Client: My target is tryptophan synthase from Bacillota: MSVKIIGYLSFGYPTIEKSIERADIYIKAGCDFLEVDFPTDNAYLDSDFIGGRMKAAMEACDDFDKYFKGIETLKEKYPNTPIILLAYEHTIKAIGVEKFIKRCKELETYDLIMVGLENEDIKNQLIKEGIKISCWVPFDLPEENVTSALASNGFVYLQSKSGGKEKEGYETLDKCIKYLRERGIKNPIYCGVGVSTREDIVRIEKAGADAAFIGSALLKQETDEDIINYIQSLKSN

The starting nanobody is: QLQLVESGGGLVQAGGSMRLSCAASRNIADFLMGWHRQAPGKQRELVAKIRGDTTSYADSVKGRFTISRDNTKNTVYLQMNSLKVEDTAVYYCAAADEVKTRAYWGQGTQVTVSS

The predicted pose of the binder on its target:
Amino acid sequence: MSVKIIGYLSFGYPTIEKSIERADIYIKAGCDFLEVDFPTDNAYLDSDFIGGRMKAAMEACDDFDKYFKGIETLKEKYPNTPIILLAYEHTIKAIGVEKFIKRCKELETYDLIMVGLENEDIKNQLIKEGIKISCWVPFDLPEENVTSALASNGFVYLQSKSGGKEKEGYETLDKCIKYLRERGIKNPIYCGVGVSTREDIVRIEKAGADAAFIGSALLKQETDEDIINYIQSLKSN
Amino acid sequence: QLQLVESGGGLVQAGGSMRLSCAASRNIADFLMGWHRQAPGKQRELVAKIRGDTTSYADSVKGRFTISRDNTKNTVYLQMNSLKVEDTAVYYCAAADEVKTRAYWGQGTQVTVSS
């Protein structure tokens, strides 16, 4: 069983059209899922690298209707490629929560990584309408995160590597996933943070994860050839 | 849950210094921590943020403010030097996890810089 590769797309950078062309290359190279952000000029929780790309996207196009049209184009071109959306809470508010829900339903695109959640009522409204919001679980499996994941309708976003803290008896990724499944997690488990090499992908696959997020390492590939070679190196054989 | 409590605000003369503290209810080593501020009638704006050893500052405070943290005390600091009247605001401590899913906010502490 091969773990799926989720490629991060700086959507709208440098333009929506160019980012769609980049998605064409991701899929040609063998990327299995797309992570598609809505940009913001207030990416206060992102690195300067990611936040700068989001700001540049907003400078090129600040009309979120065009971003939804771009997602529609991706869905039409690649109907079998799942899309995971990423958006700040304040971006969802700026679009309008009801409008955001309506557009997600029209596009049949329900998986959301919500960034900067402040208002539980907004999160609950999205969930009530069928939006599937991811649940972060650190590598040391804190009880509050595991309990939240059990109650979640979205995929589990599992930290792929120890940051120096581990749950006693569950010190490896395979044991972390086993623990989550034993606790009753039935949703997909997607691993991320610090995932960049074939060795990382093999470790995640052997641990029994469903997918792996590739972020900045993929974004830093500049040419079509570099992107293709990089993605193929992750999926080797 | 993560709870954040700011302290150290008050009245200070222009050109002076002040240090804000943000006490967290649990370990913050893996969190992105930040200071934001909101002046009357203005939008809340980022002042400084820290993750691990990496810091970032708003242009308006670069060279005057320093964010730091002491993970053994679960505390984040904002050292503010060369204060200006335009630094007058309510200052908020903020935290986010590794993937920034939830932002946690303190109740804020008032900083007033008089001329």

How does it sit?

Consultant: Structures and substitution effects alike are inferred from computer predictions, not measured. Numbering runs sequentially along each chain, without an antibody scheme.

CDR3 supplies most contacts. Its Ala96 and Lys100 rest on target Leu45, residues 97 to 99 meet target Trp136, and its backbone hydrogen-bonds to target Gly116 and Leu117. Framework His36 and Trp105 lie against target Tyr44. Binder Arg26, Arg44, Lys100 and Arg102 form salt bridges with target Glu144, Glu118, Asp46 and Glu120, respectively.

Client: What does D30A do in CDR1?

Consultant: Predicted affinity is essentially unchanged. Neither aspartate nor alanine keeps a stable contact with the target here. The starting design remains the template, meaning the best design so far.

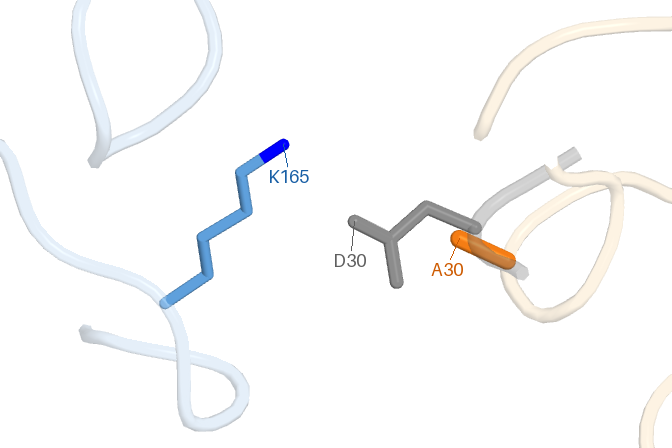
D30A near target Lys165, with the old side chain gray, the new one orange and the target blue. Dashes in these pictures mark polar contacts in a single prediction; only those that persist from model to model count as bonds in the text.

Client: And E98Q in CDR3?

Consultant: Predicted affinity increases, and this mutant becomes the template. Glutamine lies against target Trp136 as glutamate does, so a neutral group may simply suit that aromatic neighbour better. The gain comes although binder Arg44 loses its salt bridge to target Glu118.

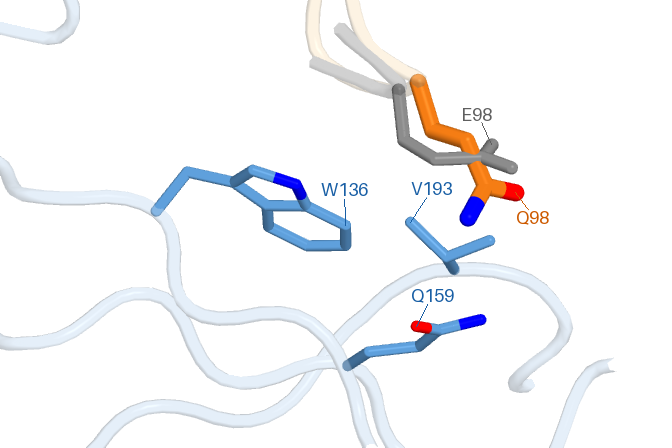
E98Q with target Trp136, Gln159 and Val193.

Client: What about A96V?

Consultant: A large predicted loss. Binder Ala96 sits against target Leu45, whereas with valine the nanobody cannot be placed reliably. There may be room for a methyl group but not a branched side chain.

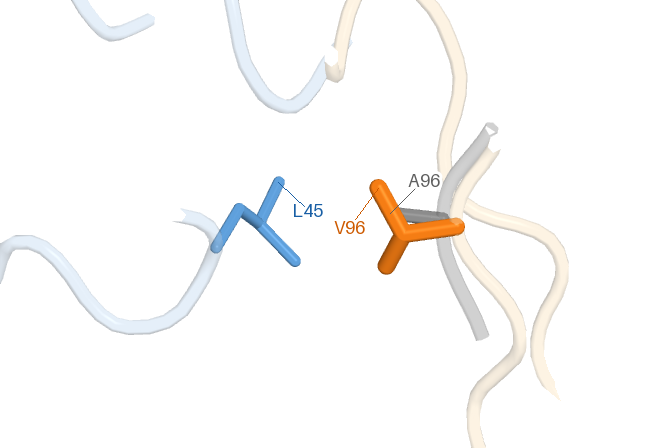
A96V beside target Leu45.

Client: How does Q98R fare?

Consultant: Predicted affinity decreases, so Gln98 stays. Arginine gives up the contact with target Trp136 and only grazes target Gln159. Binder Arg44 regains its salt bridge, but that apparently cannot make up for leaving the aromatic ring.

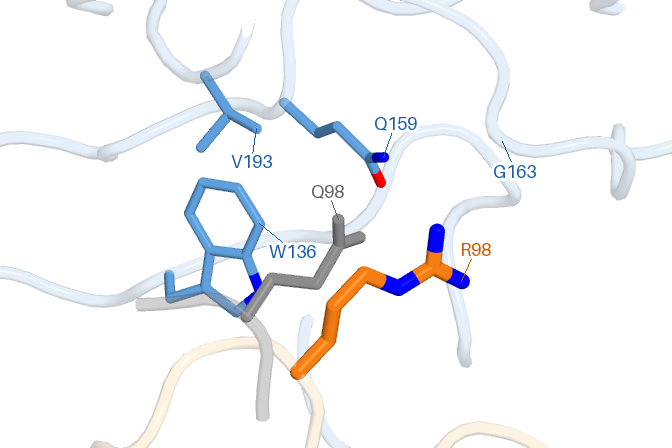
Q98R with target Trp136, Gln159, Gly163 and Val193.

Client: Further along CDR3, what about R102W?

Consultant: Predicted affinity decreases sharply. Binder Arg102 pairs with target Glu120, despite the like charge of target Lys123 nearby. The mutant has no dependable modelled placement, so either the missing charge or the bulky ring could be responsible.

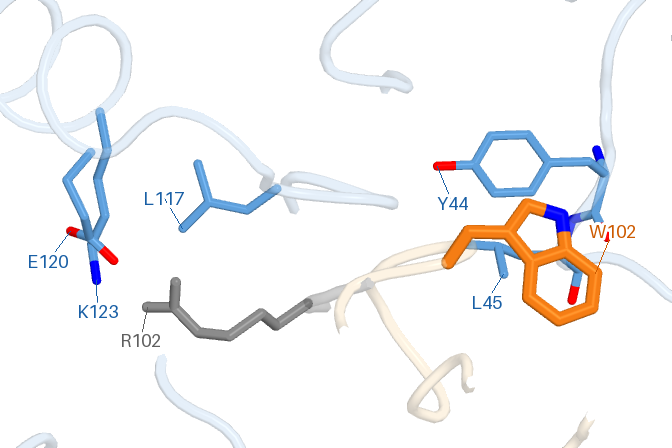
R102W laid onto the template's pose, with target Leu117, Glu120 and Lys123 among the residues drawn.

Client: And its neighbour, A103F?

Consultant: This brings a large predicted loss too. Binder Ala103 nestles against target Gly116 and shares a backbone hydrogen bond with target Leu117. The mutant's position is uncertain, but a phenyl ring plausibly crowds this close approach of backbones.

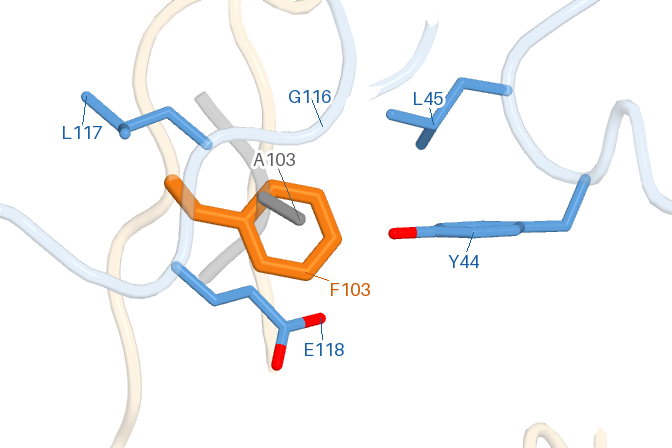
A103F with target Tyr44, Leu45 and Gly116 to Glu118.

Client: What happens with A96L?

Consultant: Predicted affinity decreases steeply. As with valine, replacing the alanine beside target Leu45 leaves no trustworthy arrangement of the complex. Size seems to matter more here than added hydrophobicity.

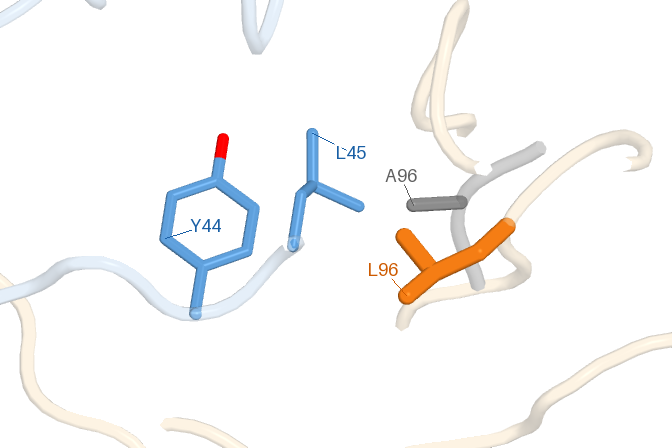
A96L beside target Tyr44 and Leu45.

Client: What does V99I do in the same loop?

Consultant: Predicted affinity holds about level, and the template keeps Val99. Both side chains lean on target Trp136 and Tyr157, and the extra carbon finds no new partner.

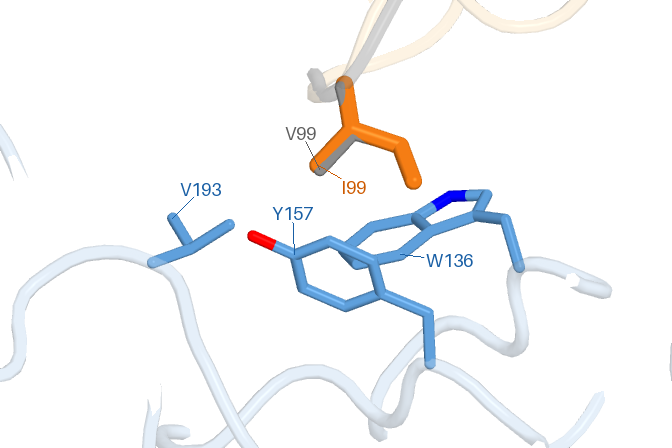
V99I with target Trp136, Tyr157 and Val193.

Client: How about S56N/A96V?

Consultant: The pair gives a large predicted loss. In the template, Ser56 in CDR2 hydrogen-bonds to target Asp48 and Ala96 meets target Leu45; the mutant cannot be positioned with confidence. A96V alone is enough for such a loss, so this says little about S56N.

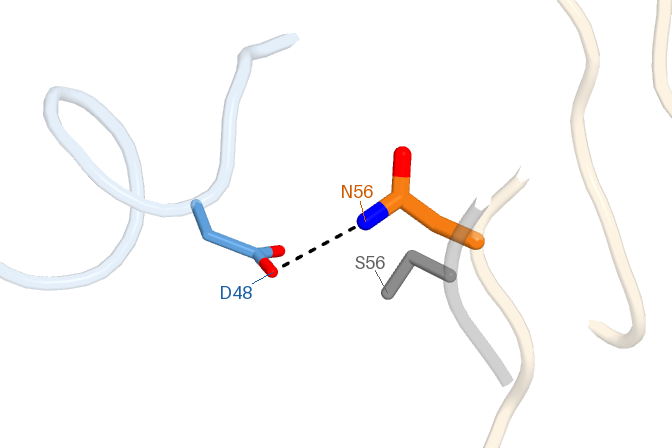
The S56N substitution beside target Asp48.

Client: And A103V?

Consultant: A predicted gain, so A103V joins E98Q in the template. Valine keeps the contact with target Gly116 and reaches target Leu45. The backbone hydrogen bond to target Leu117 is not seen in this mutant, nor is a salt bridge from binder Lys49 to target Asp48. A modest hydrophobic addition probably fills space that cannot take phenylalanine.

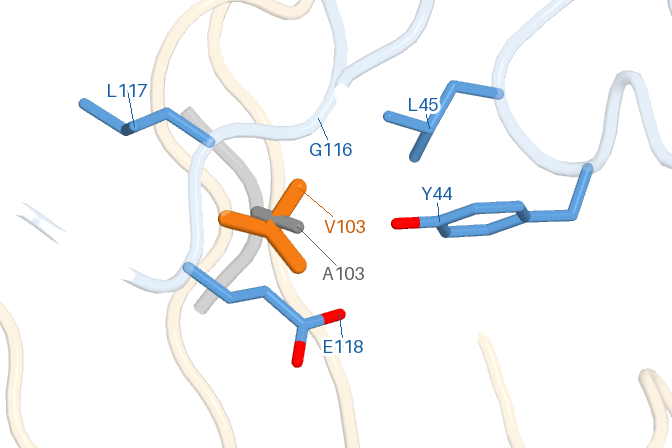
A103V with target Tyr44, Leu45 and Gly116 to Glu118.

Client: What comes of S56G/V103I?

Consultant: Predicted affinity decreases, and neither substitution is kept. Glycine removes the hydrogen bond to target Asp48. Isoleucine stays on target Gly116 but leaves Leu45, meeting Tyr44 and Glu118. Binder Tyr104 gains a hydrogen bond to target Glu144, evidently without compensating. Either substitution could cause the loss.

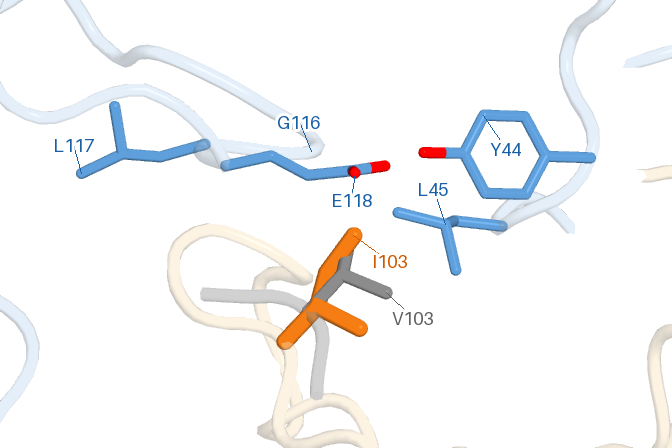
The V103I substitution with target Tyr44, Leu45 and Gly116 to Glu118.

Client: What about V99G?

Consultant: Predicted affinity increases, making this the template. Valine's packing against target Trp136 and Tyr157 shrinks to a glancing contact with Trp136, and binder Lys100 loses its packing against target Asp46. Meanwhile, binder Gln98 gains a hydrogen bond to target Gln159. Glycine may let the loop settle more favorably, though the contacts alone do not establish why.

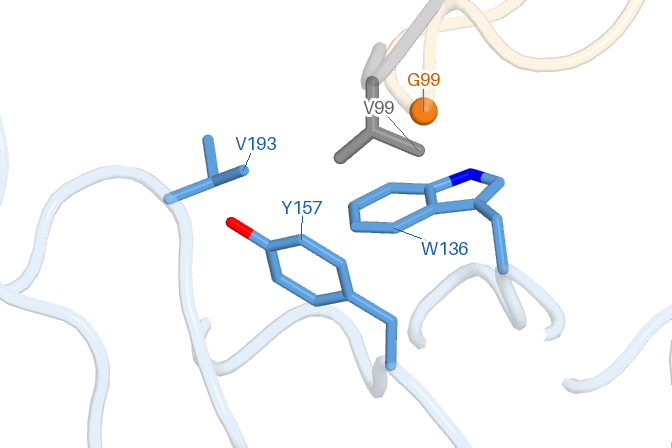
V99G with target Trp136, Tyr157 and Val193.

Client: And Q98Y on that template?

Consultant: There is no appreciable predicted change, so Gln98 remains. Tyrosine keeps the contact with target Trp136 and exchanges the hydrogen bond to target Gln159 for packing against target Val193. That looks like an even trade.

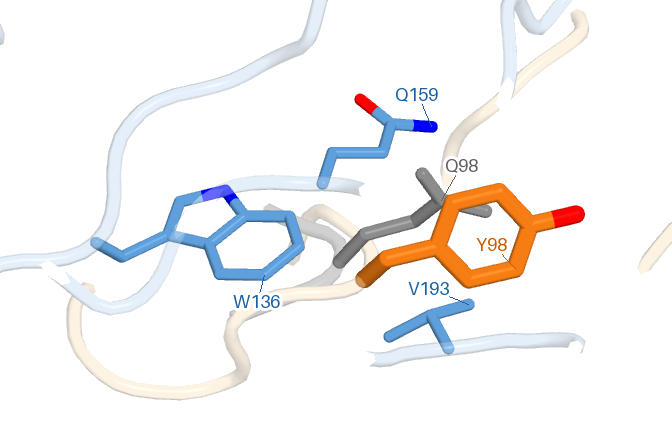
Q98Y with target Trp136, Gln159 and Val193.

Client: How does L32F/R102K do?

Consultant: It yields a predicted gain, and both substitutions enter the template. Yet both positions touch the target less. In CDR1, Phe32 only brushes target Leu45, where leucine rests firmly. Lys102 skims target Leu117 and Glu120 without arginine's salt bridge.

Elsewhere, binder Lys49 recovers its salt bridge to target Asp48, binder Thr101 hydrogen-bonds to the backbone of target Met114, and binder Val103 shifts from target Tyr44 to Glu118. Hydrogen bonds from Lys49 to the target Tyr44 backbone and from Gln98 to target Gln159 disappear. The benefit may come from this wider resettling, and neither substitution can be credited alone.

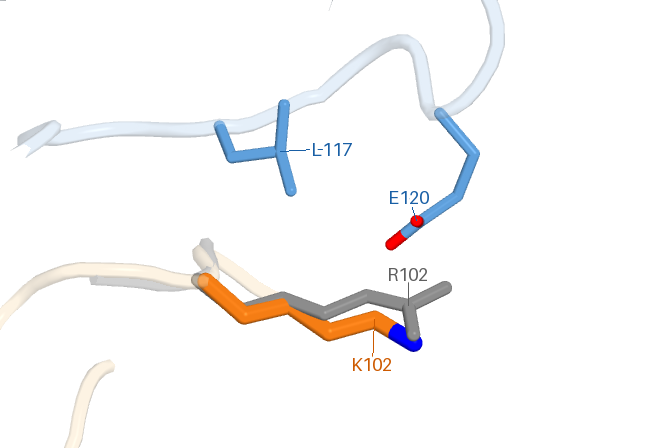
The R102K substitution with target Leu117 and Glu120.

Client: What does S56N do by itself?

Consultant: Predicted affinity decreases, so Ser56 stays. Asparagine still hydrogen-bonds to target Asp48, so that contact does not explain the result. Binder Thr101 loses its bond to target Met114, and binder Val103 moves from target Glu118 to Tyr44 and Leu45. The longer side chain may nudge the whole interface.

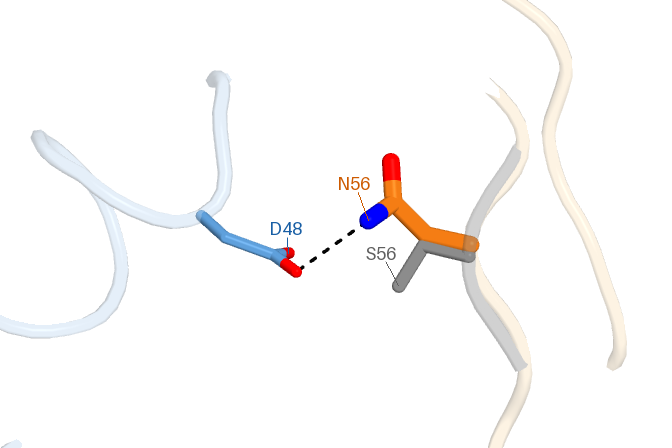
S56N beside target Asp48.

Client: Which design is best overall?

Consultant: The L32F/E98Q/V99G/R102K/A103V mutant, with a confidently modelled interface and a large predicted gain over the start: QLQLVESGGGLVQAGGSMRLSCAASRNIADFFMGWHRQAPGKQRELVAKIRGDTTSYADSVKGRFTISRDNTKNTVYLQMNSLKVEDTAVYYCAAADQGKTKVYWGQGTQVTVSS

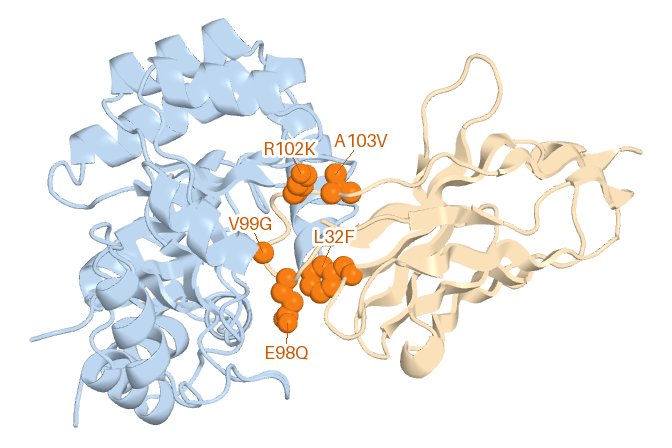
The final complex, with the target pale blue, the binder pale orange and side chains that differ from the start as orange spheres.

Client: So what does this target want from a binder?

Consultant: The predictions favor a CDR3 whose backbone, at positions 100, 101 and 103, pairs with target Gly116 and Leu117. Around it, binder His36, Leu46 and Trp105 cover target Tyr44, while positively charged Arg44, Lys49 and Lys100 meet target Glu118, Asp48 and Asp46, respectively.

On the binder, they favor tiny alanine at 96, neutral glutamine or tyrosine at 98 against target Trp136, glycine at 99, compact valine at 103 and serine at 56. Lysine at 102 is supported only alongside Phe32. They disfavor asparagine at 56 and arginine at 98, and most strongly valine or leucine at 96, tryptophan at 102 and phenylalanine at 103.